# Shaping a minibinder for ATP synthase subunit delta

The target is ATP synthase subunit delta from Hyphomicrobiales, possibly a single domain of it. Its binding site is mostly helical, with nonpolar patches set among charged and polar side chains.

Target sequence: MAQSSSPVSGVAERYAQSLFELARDDGSIDATESELLQYQQLIDENADFRRLVESPAFTSDDQLRAISAVVAETRPSGLVGNFLKVVAANRRLFALPSIVRGFRVMAAEHRGEVDAEVVSAHPLSDDQRRELRDALGRYTSKTVTMRESVDPAILGGLVVRIGSRQIDTSLRTKLSSLKLALKEVG

The binder is a 68-residue minibinder with three helices.

Starting sequence: DDEDEESIPSIRRQIRQATKEGGDLTDEEIREFFERLKERAERNGSSPALILFRFVKEIFERRLRRRQ

Here is the predicted structure of the unmutated complex.
């Protein structure tokens, strides 16, 4: 059957957001993130744990008791231990990798950090680089780390990806838009 | 249709309520779980029961070594 009960990103986001809010309230965002990464590493490195997390073959009760044994052995914070038990009890343990990724995005955003990917047709001068970083910092009100690349195919202008936004002022895109508009006027 | 039980406020409440249900499993509770899994694996021979038995056995043995 092609239909899957596979994780929906919305479900993973709700669990990640719930944990994030509690960690923020407790002042433990960074510690919580560190603990989640340790469990992700365990998934990556231990086939039995990976099977426990990913396989639909286990009952919720067995998953809950097994994860509780893992918590007793690994001794995470009470917040993370309780979280893992709730995820298992609700039969969402398979979503744990997605939950970890979502939490990390939320934690990075909370720290006021954002990456900007900047594509230009020609290398930016030092002055242009400084001006762009300053403008992006003002625009986002966050600390911006720029990753620059040169792609002559854009012909001119800039393409900037920052957070979930894209600002495309490239000549390539302007020409494509003009070509489309002329084709439809026919 | 399960969204109320898995809303953010509900998930947060569940996490806080889990704290009230007590601490970590004791060594005895883990032993009891291990013995139940052993019996099920012997009775059924199913792959899930065998995987859990092996995994929980490893955890229990690690806890015993930790107490040296």
């Amino acid at each position: 059957m092609a239909q899957s009960s596979s994780p929906v990103s919305g479900v993973a986001e709700r669990y990640a957001q719930s944990l994030f809010e509690l960690a923020r309230d407790d002042g433990s965002i960074d510690a919580t993130e560190s603990e989640l990464l340790q469990y992700q590493q365990l998934i990556d490195e231990n086939a039995d744990f990976r099977r426990l997390v990913e396989s639909p073959a286990f009952t919720s009760d067995d998953q809950l008791r097994a994860i509780s044994a893992v918590v007793a052995e690994t001794r995470p914070s009470g917040l993370v231990g309780n979280f893992l038990k709730v995820v298992a009890a609700n039969r969402r343990l398979f979503a744990l990798p997605s939950i970890v990724r979502g939490f990390r995005v939320m934690a990075a955003e909370h720290r006021g950090e954002v990456d900007a990917e900047v594509v230009s047709a020609h290398p930016l001068s030092d002055d242009q680089r400084r001006e762009l970083r300053d403008a992006l910092g003002r625009y986002t009100s966050k600390t911006v780390t720029m990753r620059e690349s040169v792609d002559p195919a854009i012909l001119g202008g800039l393409v900037v990806r920052i957070g979930s936004r894209q600002i495309d002022t490239s000549l390539r895109t302007k020409l494509s838009s003009l070509k489309l508009a002329l084709k439809e006027v026919g | 249709d399960d969204e109320d039980e898995e809303s953010i406020p509900s998930i947060r409440r569940q996490i806080r309520q889990a704290t009230k249900e007590g601490g970590d499993l004791t060594d005895e509770e883990i032993r009891e779980f291990f013995e139940r899994l052993k019996e099920r694996a012997e009775r059924n021979g199913s792959s899930p029961a065998l995987i859990l038995f092996r995994f929980v056995k490893e955890i229990f043995e690690r806890r015993l070594r930790r107490r040296q």

All structures and binding outcomes here come from a model's predictions, not from measurement. Each trial makes one or more substitutions in the incumbent, the best binder design so far.

## Binder helices 1 and 2 and the loop between them

Q: In trial 1, what comes of pairing I15F in helix 1 with F33E in helix 2?

A: The variant scores far below the starting design, which stays the incumbent. Binder I15 originally rests against target L22, F83 and V86, and binder F33 against target R65 and A66. The variant cannot be placed reliably, so its contacts are unknown. A bulky ring may crowd the first patch, and glutamate may cover the second poorly, but the effects cannot be separated.

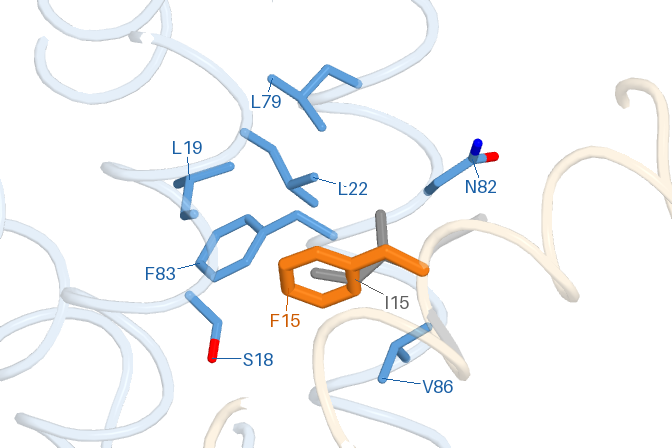
Binder I15F near target L22, F83 and V86, with the old side chain gray, the new one orange and target residues blue. These views use one predicted model apiece and draw its polar contacts as dashes; a bond that most other predictions lack is treated as absent in the text.

Q: How does trial 2 fare with R12Q in helix 1 and E29D, I30E and F33M in helix 2?

A: It is predicted to bind far worse and is dropped. In the incumbent, binder R12 lies along target S18 and L22 and forms a salt bridge with E21. Binder I30 meets target A69, while binder E29 only grazes target R65. Again no dependable complex emerges. Removing a positive charge, putting a carboxylate at a nonpolar contact and giving up the F33 ring are all possible causes.

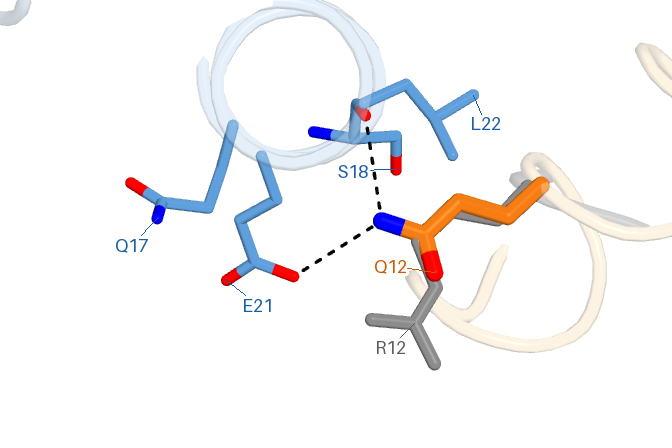
Binder R12Q beside target Q17, S18, E21 and L22.

Q: What does I15R do on its own in trial 3?

A: The calculation strongly disfavors it, and the start is retained. The way this variant docks is uncertain, but the loss traces to a single position. Target L22, F83 and V86 offer isoleucine a hydrophobic seat, where arginine would probably have to shed water without finding a partner for its charge.

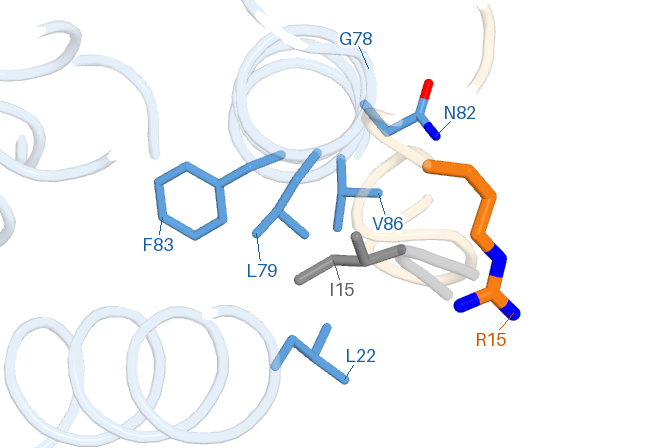
Binder I15R, laid onto the earlier design's pose, near target L22, F83 and V86.

Q: Trial 4 puts G22Y and L25M into the loop after helix 1. What follows?

A: This design is expected to be a much stronger binder and becomes the incumbent. Glycine has no lasting contact, whereas the new tyrosine lies against target L64, K85 and A89 and makes a backbone hydrogen bond to K85. Methionine keeps leucine's contacts with target S68 and A69. Elsewhere, binder I15 gains a backbone hydrogen bond to target N82 and binder R63 a salt bridge to target E73, while binder D24 leaves target A72. The ring's coverage of additional nonpolar surface is the likeliest explanation, though neither substitution is tested alone.

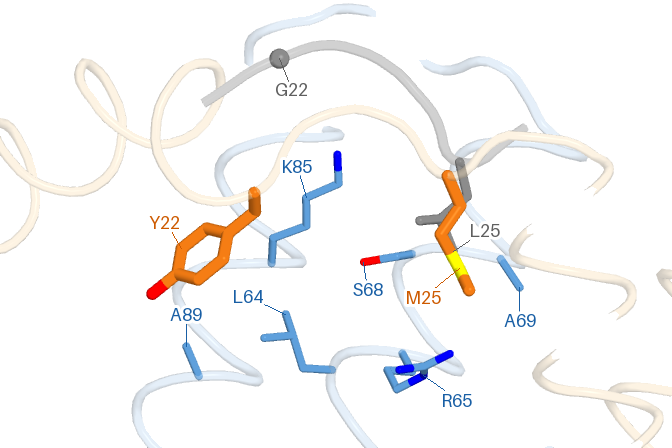
Binder G22Y and L25M among target L64, S68, A69, K85 and A89.

Q: Where does trial 5 land with R12K, A18G and T19K in helix 1 and R36D in helix 2?

A: It scores below the incumbent and is set aside. Binder K12 keeps the salt bridge to target E21 but lacks the one arginine now makes to target D25. Binder G18 hardly reaches target N82, and K19 loses threonine's hydrogen bond to it. Binder D36 turns a like-charge encounter with target R65 into a salt bridge, although binder R40 now sits near that same positive charge. The losses along helix 1 may outweigh the new pairing.

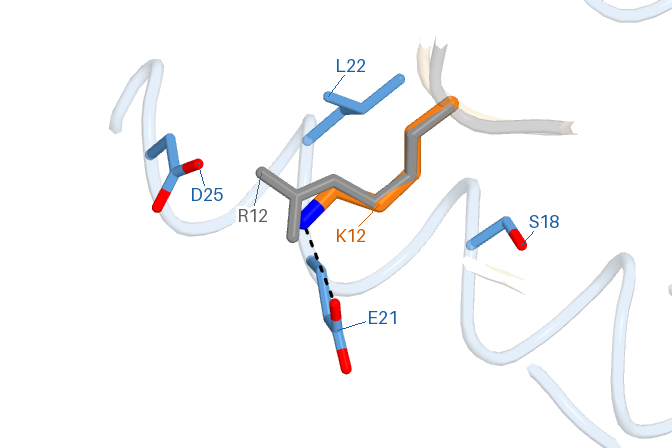
Binder R12K beside target S18, E21, L22 and D25.

Q: What happens in trial 6, with F33L alone in helix 2?

A: The variant is predicted to bind worse, so F33 stays. Phenylalanine spans target R65 and A66, but leucine reaches only R65. Contacts also lapse between binder I30 and target A69, and between binder R16 and target L22. Being hydrophobic seems insufficient here, and the ring's breadth probably matters.

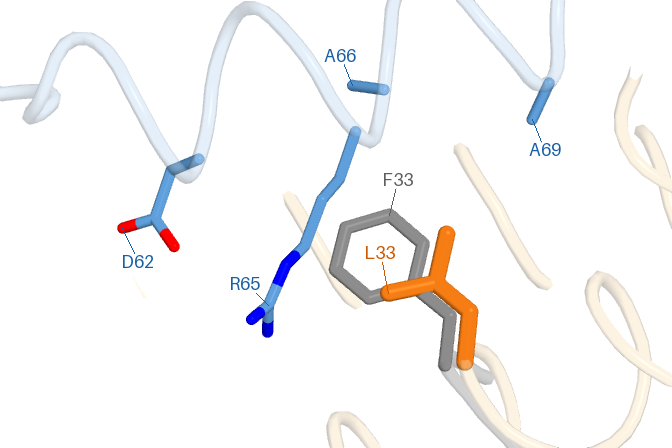
Binder F33L near target D62, R65, A66 and A69.

## Binder helix 3 and the N-terminal region

Q: How does L52V, in helix 3, compare in trial 7?

A: It is inferior by the score and is not kept. The binder's leucine leans on target D62, whereas valine meets target F58. Binder F33 picks up contact with D62, and binder R63 loses its salt bridge to target E73. Valine is shorter and less suited to helices, so it may alter how helix 3 sits.

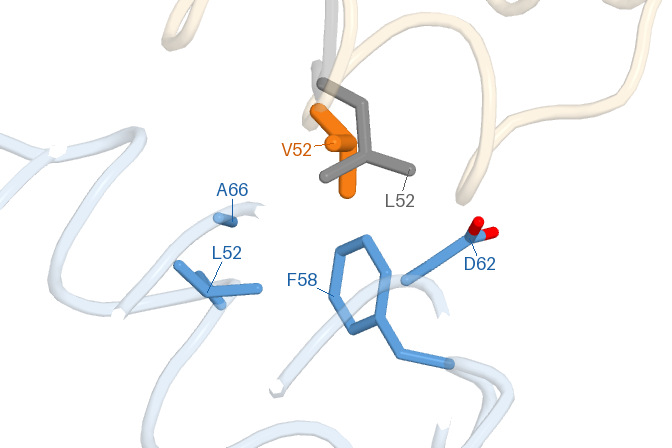
Binder L52V near the target's L52, F58, D62 and A66.

Q: Trial 8 combines E6D in the N-terminal loop with I11L, E29A and R63E, one in each helix. What is the result?

A: A weaker binder is expected, and the incumbent stands. Binder D6 retains hydrogen bonds to target R14 and Y15 and the salt bridge to target R92, but no longer nestles against Y15. Binder L11 meets target R14, Y15 and S18 as isoleucine does, and position 29 has little contact to lose. R63E gives up a hydrogen bond to the target's A72 backbone and the salt bridge to E73. Bonds from binder R66 to target E73 and binder I8 to target S18 also disappear. Reversing a charge beside E73 is a plausible cause, but it is not isolated.

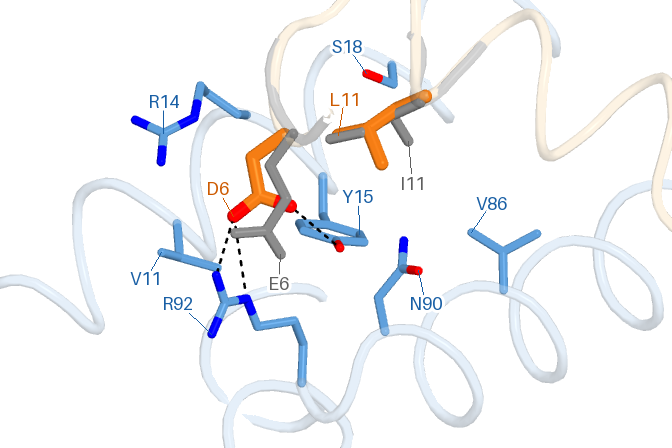
Binder E6D and I11L with target R14, Y15, S18 and R92.

Q: What is the effect of F55L, in helix 3, in trial 9?

A: The calculation favors it, and it joins the incumbent. Phenylalanine touches target D48, F49, L52 and V70, while leucine here holds only the target's L52. Binder I30 also leaves target A69, and binder R63 approaches the like charge of target R75. These contacts do not explain the gain, though the smaller side chain may fit with less strain.

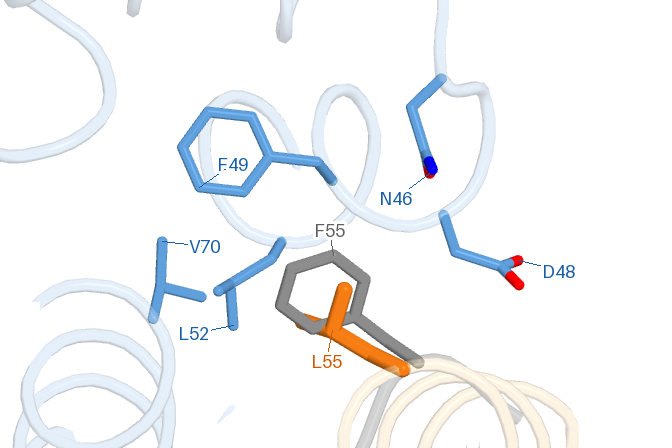
Binder F55L among target D48, F49, L52 and V70.

Q: What about K20F, in helix 1, in trial 10?

A: It scores about level with the incumbent and is not adopted. Neither lysine nor phenylalanine engages the target steadily, which probably explains why so large a chemical change matters so little.

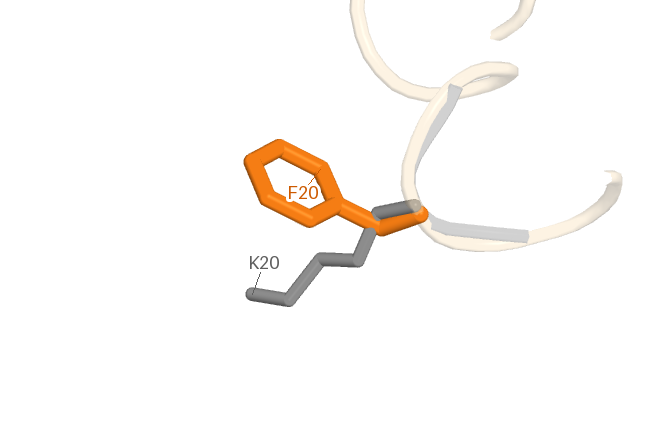
Binder K20F, with no target residue close enough to be drawn.

Q: How does trial 11 turn out, with E3D and E6D in the N-terminal loop and R12K and A18G in helix 1?

A: It is disfavored by the calculation and discarded. Binder position 3 has no stable contact either way. Binder D6 loses the backbone hydrogen bond to target R14, K12 loses the salt bridge to target D25, and G18 only brushes target N82. Hydrogen bonds from binder I8 to target S18 and binder T19 to target N82 vanish too. R12K and A18G thin the same contacts as in trial 5, which casts suspicion on both without singling out either.

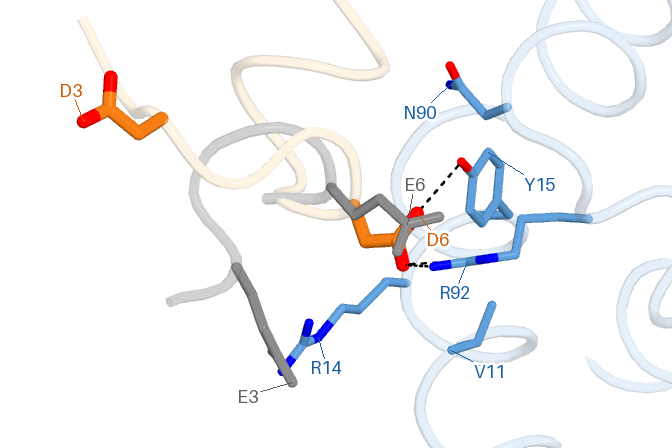
Binder E6D and E3D, shown with target R14, Y15 and R92.

Q: Trial 12 joins K20F to P48H, I51V and L64V in helix 3. How does it do?

A: It is superior by the score, and all four substitutions are carried forward. Binder H48 lies against target A57 and F58 as proline does, and binder V51 keeps isoleucine's contacts with target D48, R51 and F58. Binder positions 20 and 64 have no regular partner on the target. Binder S47 gains a hydrogen bond to target R51, while binder G23 loses one to target K85. Since K20F alone is neutral, a subtle reseating of helix 3 is a reasonable guess, but no single substitution can be credited.

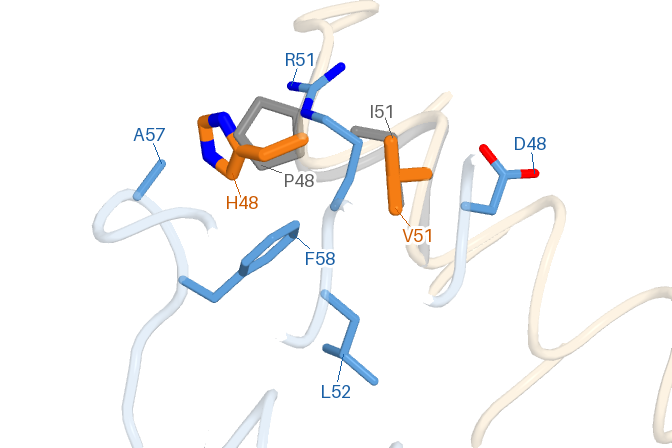
Binder I51V and P48H beside target D48, R51, A57 and F58.

Q: What do V51A and L52K, both in helix 3, bring in trial 13?

A: The pair is predicted to bind far worse and is rejected. Alanine loses target F58 and scarcely reaches target D48 and R51. Lysine keeps the contacts leucine now has with target F58 and D62, and adds a salt bridge to D62. The hydrogen bond from binder S47 to target R51 goes, as does the packing of binder M25 against target A69 and binder R54 against target D48. The new charge pair apparently cannot offset the lost packing, and partly burying a lysine may carry its own cost.

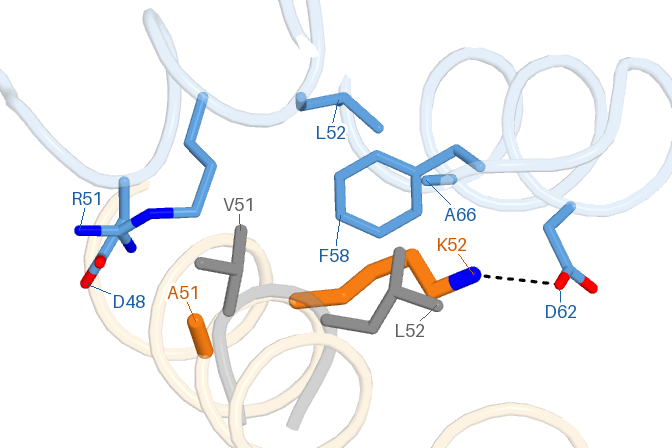
Binder L52K and V51A near target D48, R51, F58 and D62.

## Charged edges of the interface

Q: In trial 14, how does E6T in the N-terminal loop compare?

A: Predicted binding is essentially unchanged, so E6 remains. Threonine keeps the backbone hydrogen bond to target R14 and adds another hydrogen bond to it, while giving up target Y15 and the salt bridge to target R92. The new bond may compensate, or that salt bridge may contribute little.

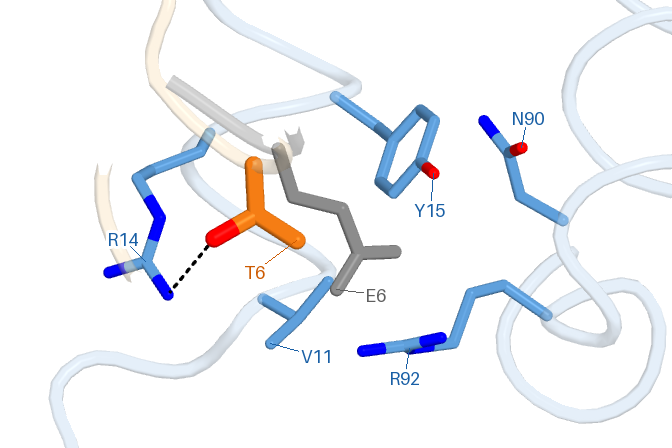
Binder E6T with target R14, Y15 and R92.

Q: Where does R36Y, in helix 2, leave the design in trial 15?

A: It scores about the same, and the incumbent is kept. Tyrosine removes a positive charge near target R65 but only skims R65 and D62. Binder L55 also loses a contact with target F49 that it has in the incumbent. Any repulsion from the arginine may be mild, perhaps screened by water.

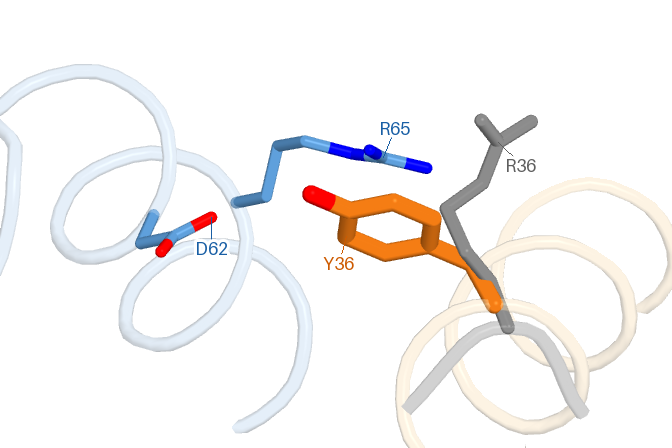
Binder R36Y near target D62 and R65.

## The whole interface

The best design comes from trial 12 and carries K20F, G22Y, L25M, P48H, I51V, F55L and L64V. It is expected to be a much stronger binder than the start, and its interface is modelled with confidence.

Final sequence: DDEDEESIPSIRRQIRQATFEYGDMTDEEIREFFERLKERAERNGSSHALVLFRLVKEIFERRVRRRQ

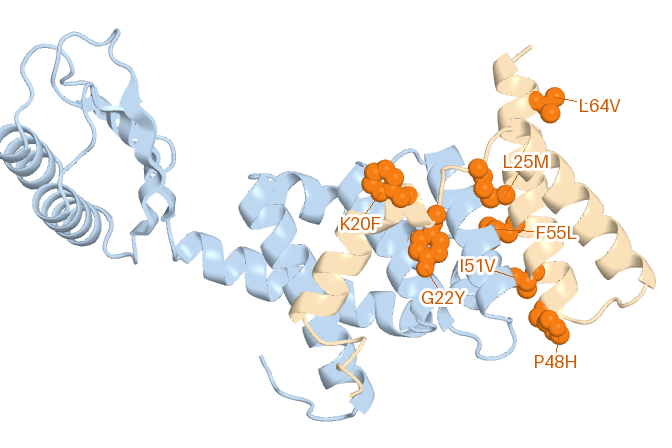
The final complex, with the target pale blue, the binder pale orange and side chains that differ from the start as orange spheres.

The predictions favor well-fitted nonpolar side chains. Single substitutions support binder I15 against target L22, F83 and V86, the F33 ring across target R65 and A66, and leucines at binder 52 and 55 facing target F58, D62, F49 and L52. Grouped substitutions support Y22 with M25 in the loop, the tyrosine covering target L64, K85 and A89, and H48 with V51 beside target F58.

Around these, the favored design keeps binder R12 paired with target E21 and D25, binder A18 and T19 at target N82, and binder R63 at target E73, although none is tested alone. Binder positions 6, 20 and 36 each tolerate the single substitution tried there. The calculation disfavors arginine at 15, leucine at 33, valine at 52 and combinations that thin existing contacts, even when they add a salt bridge.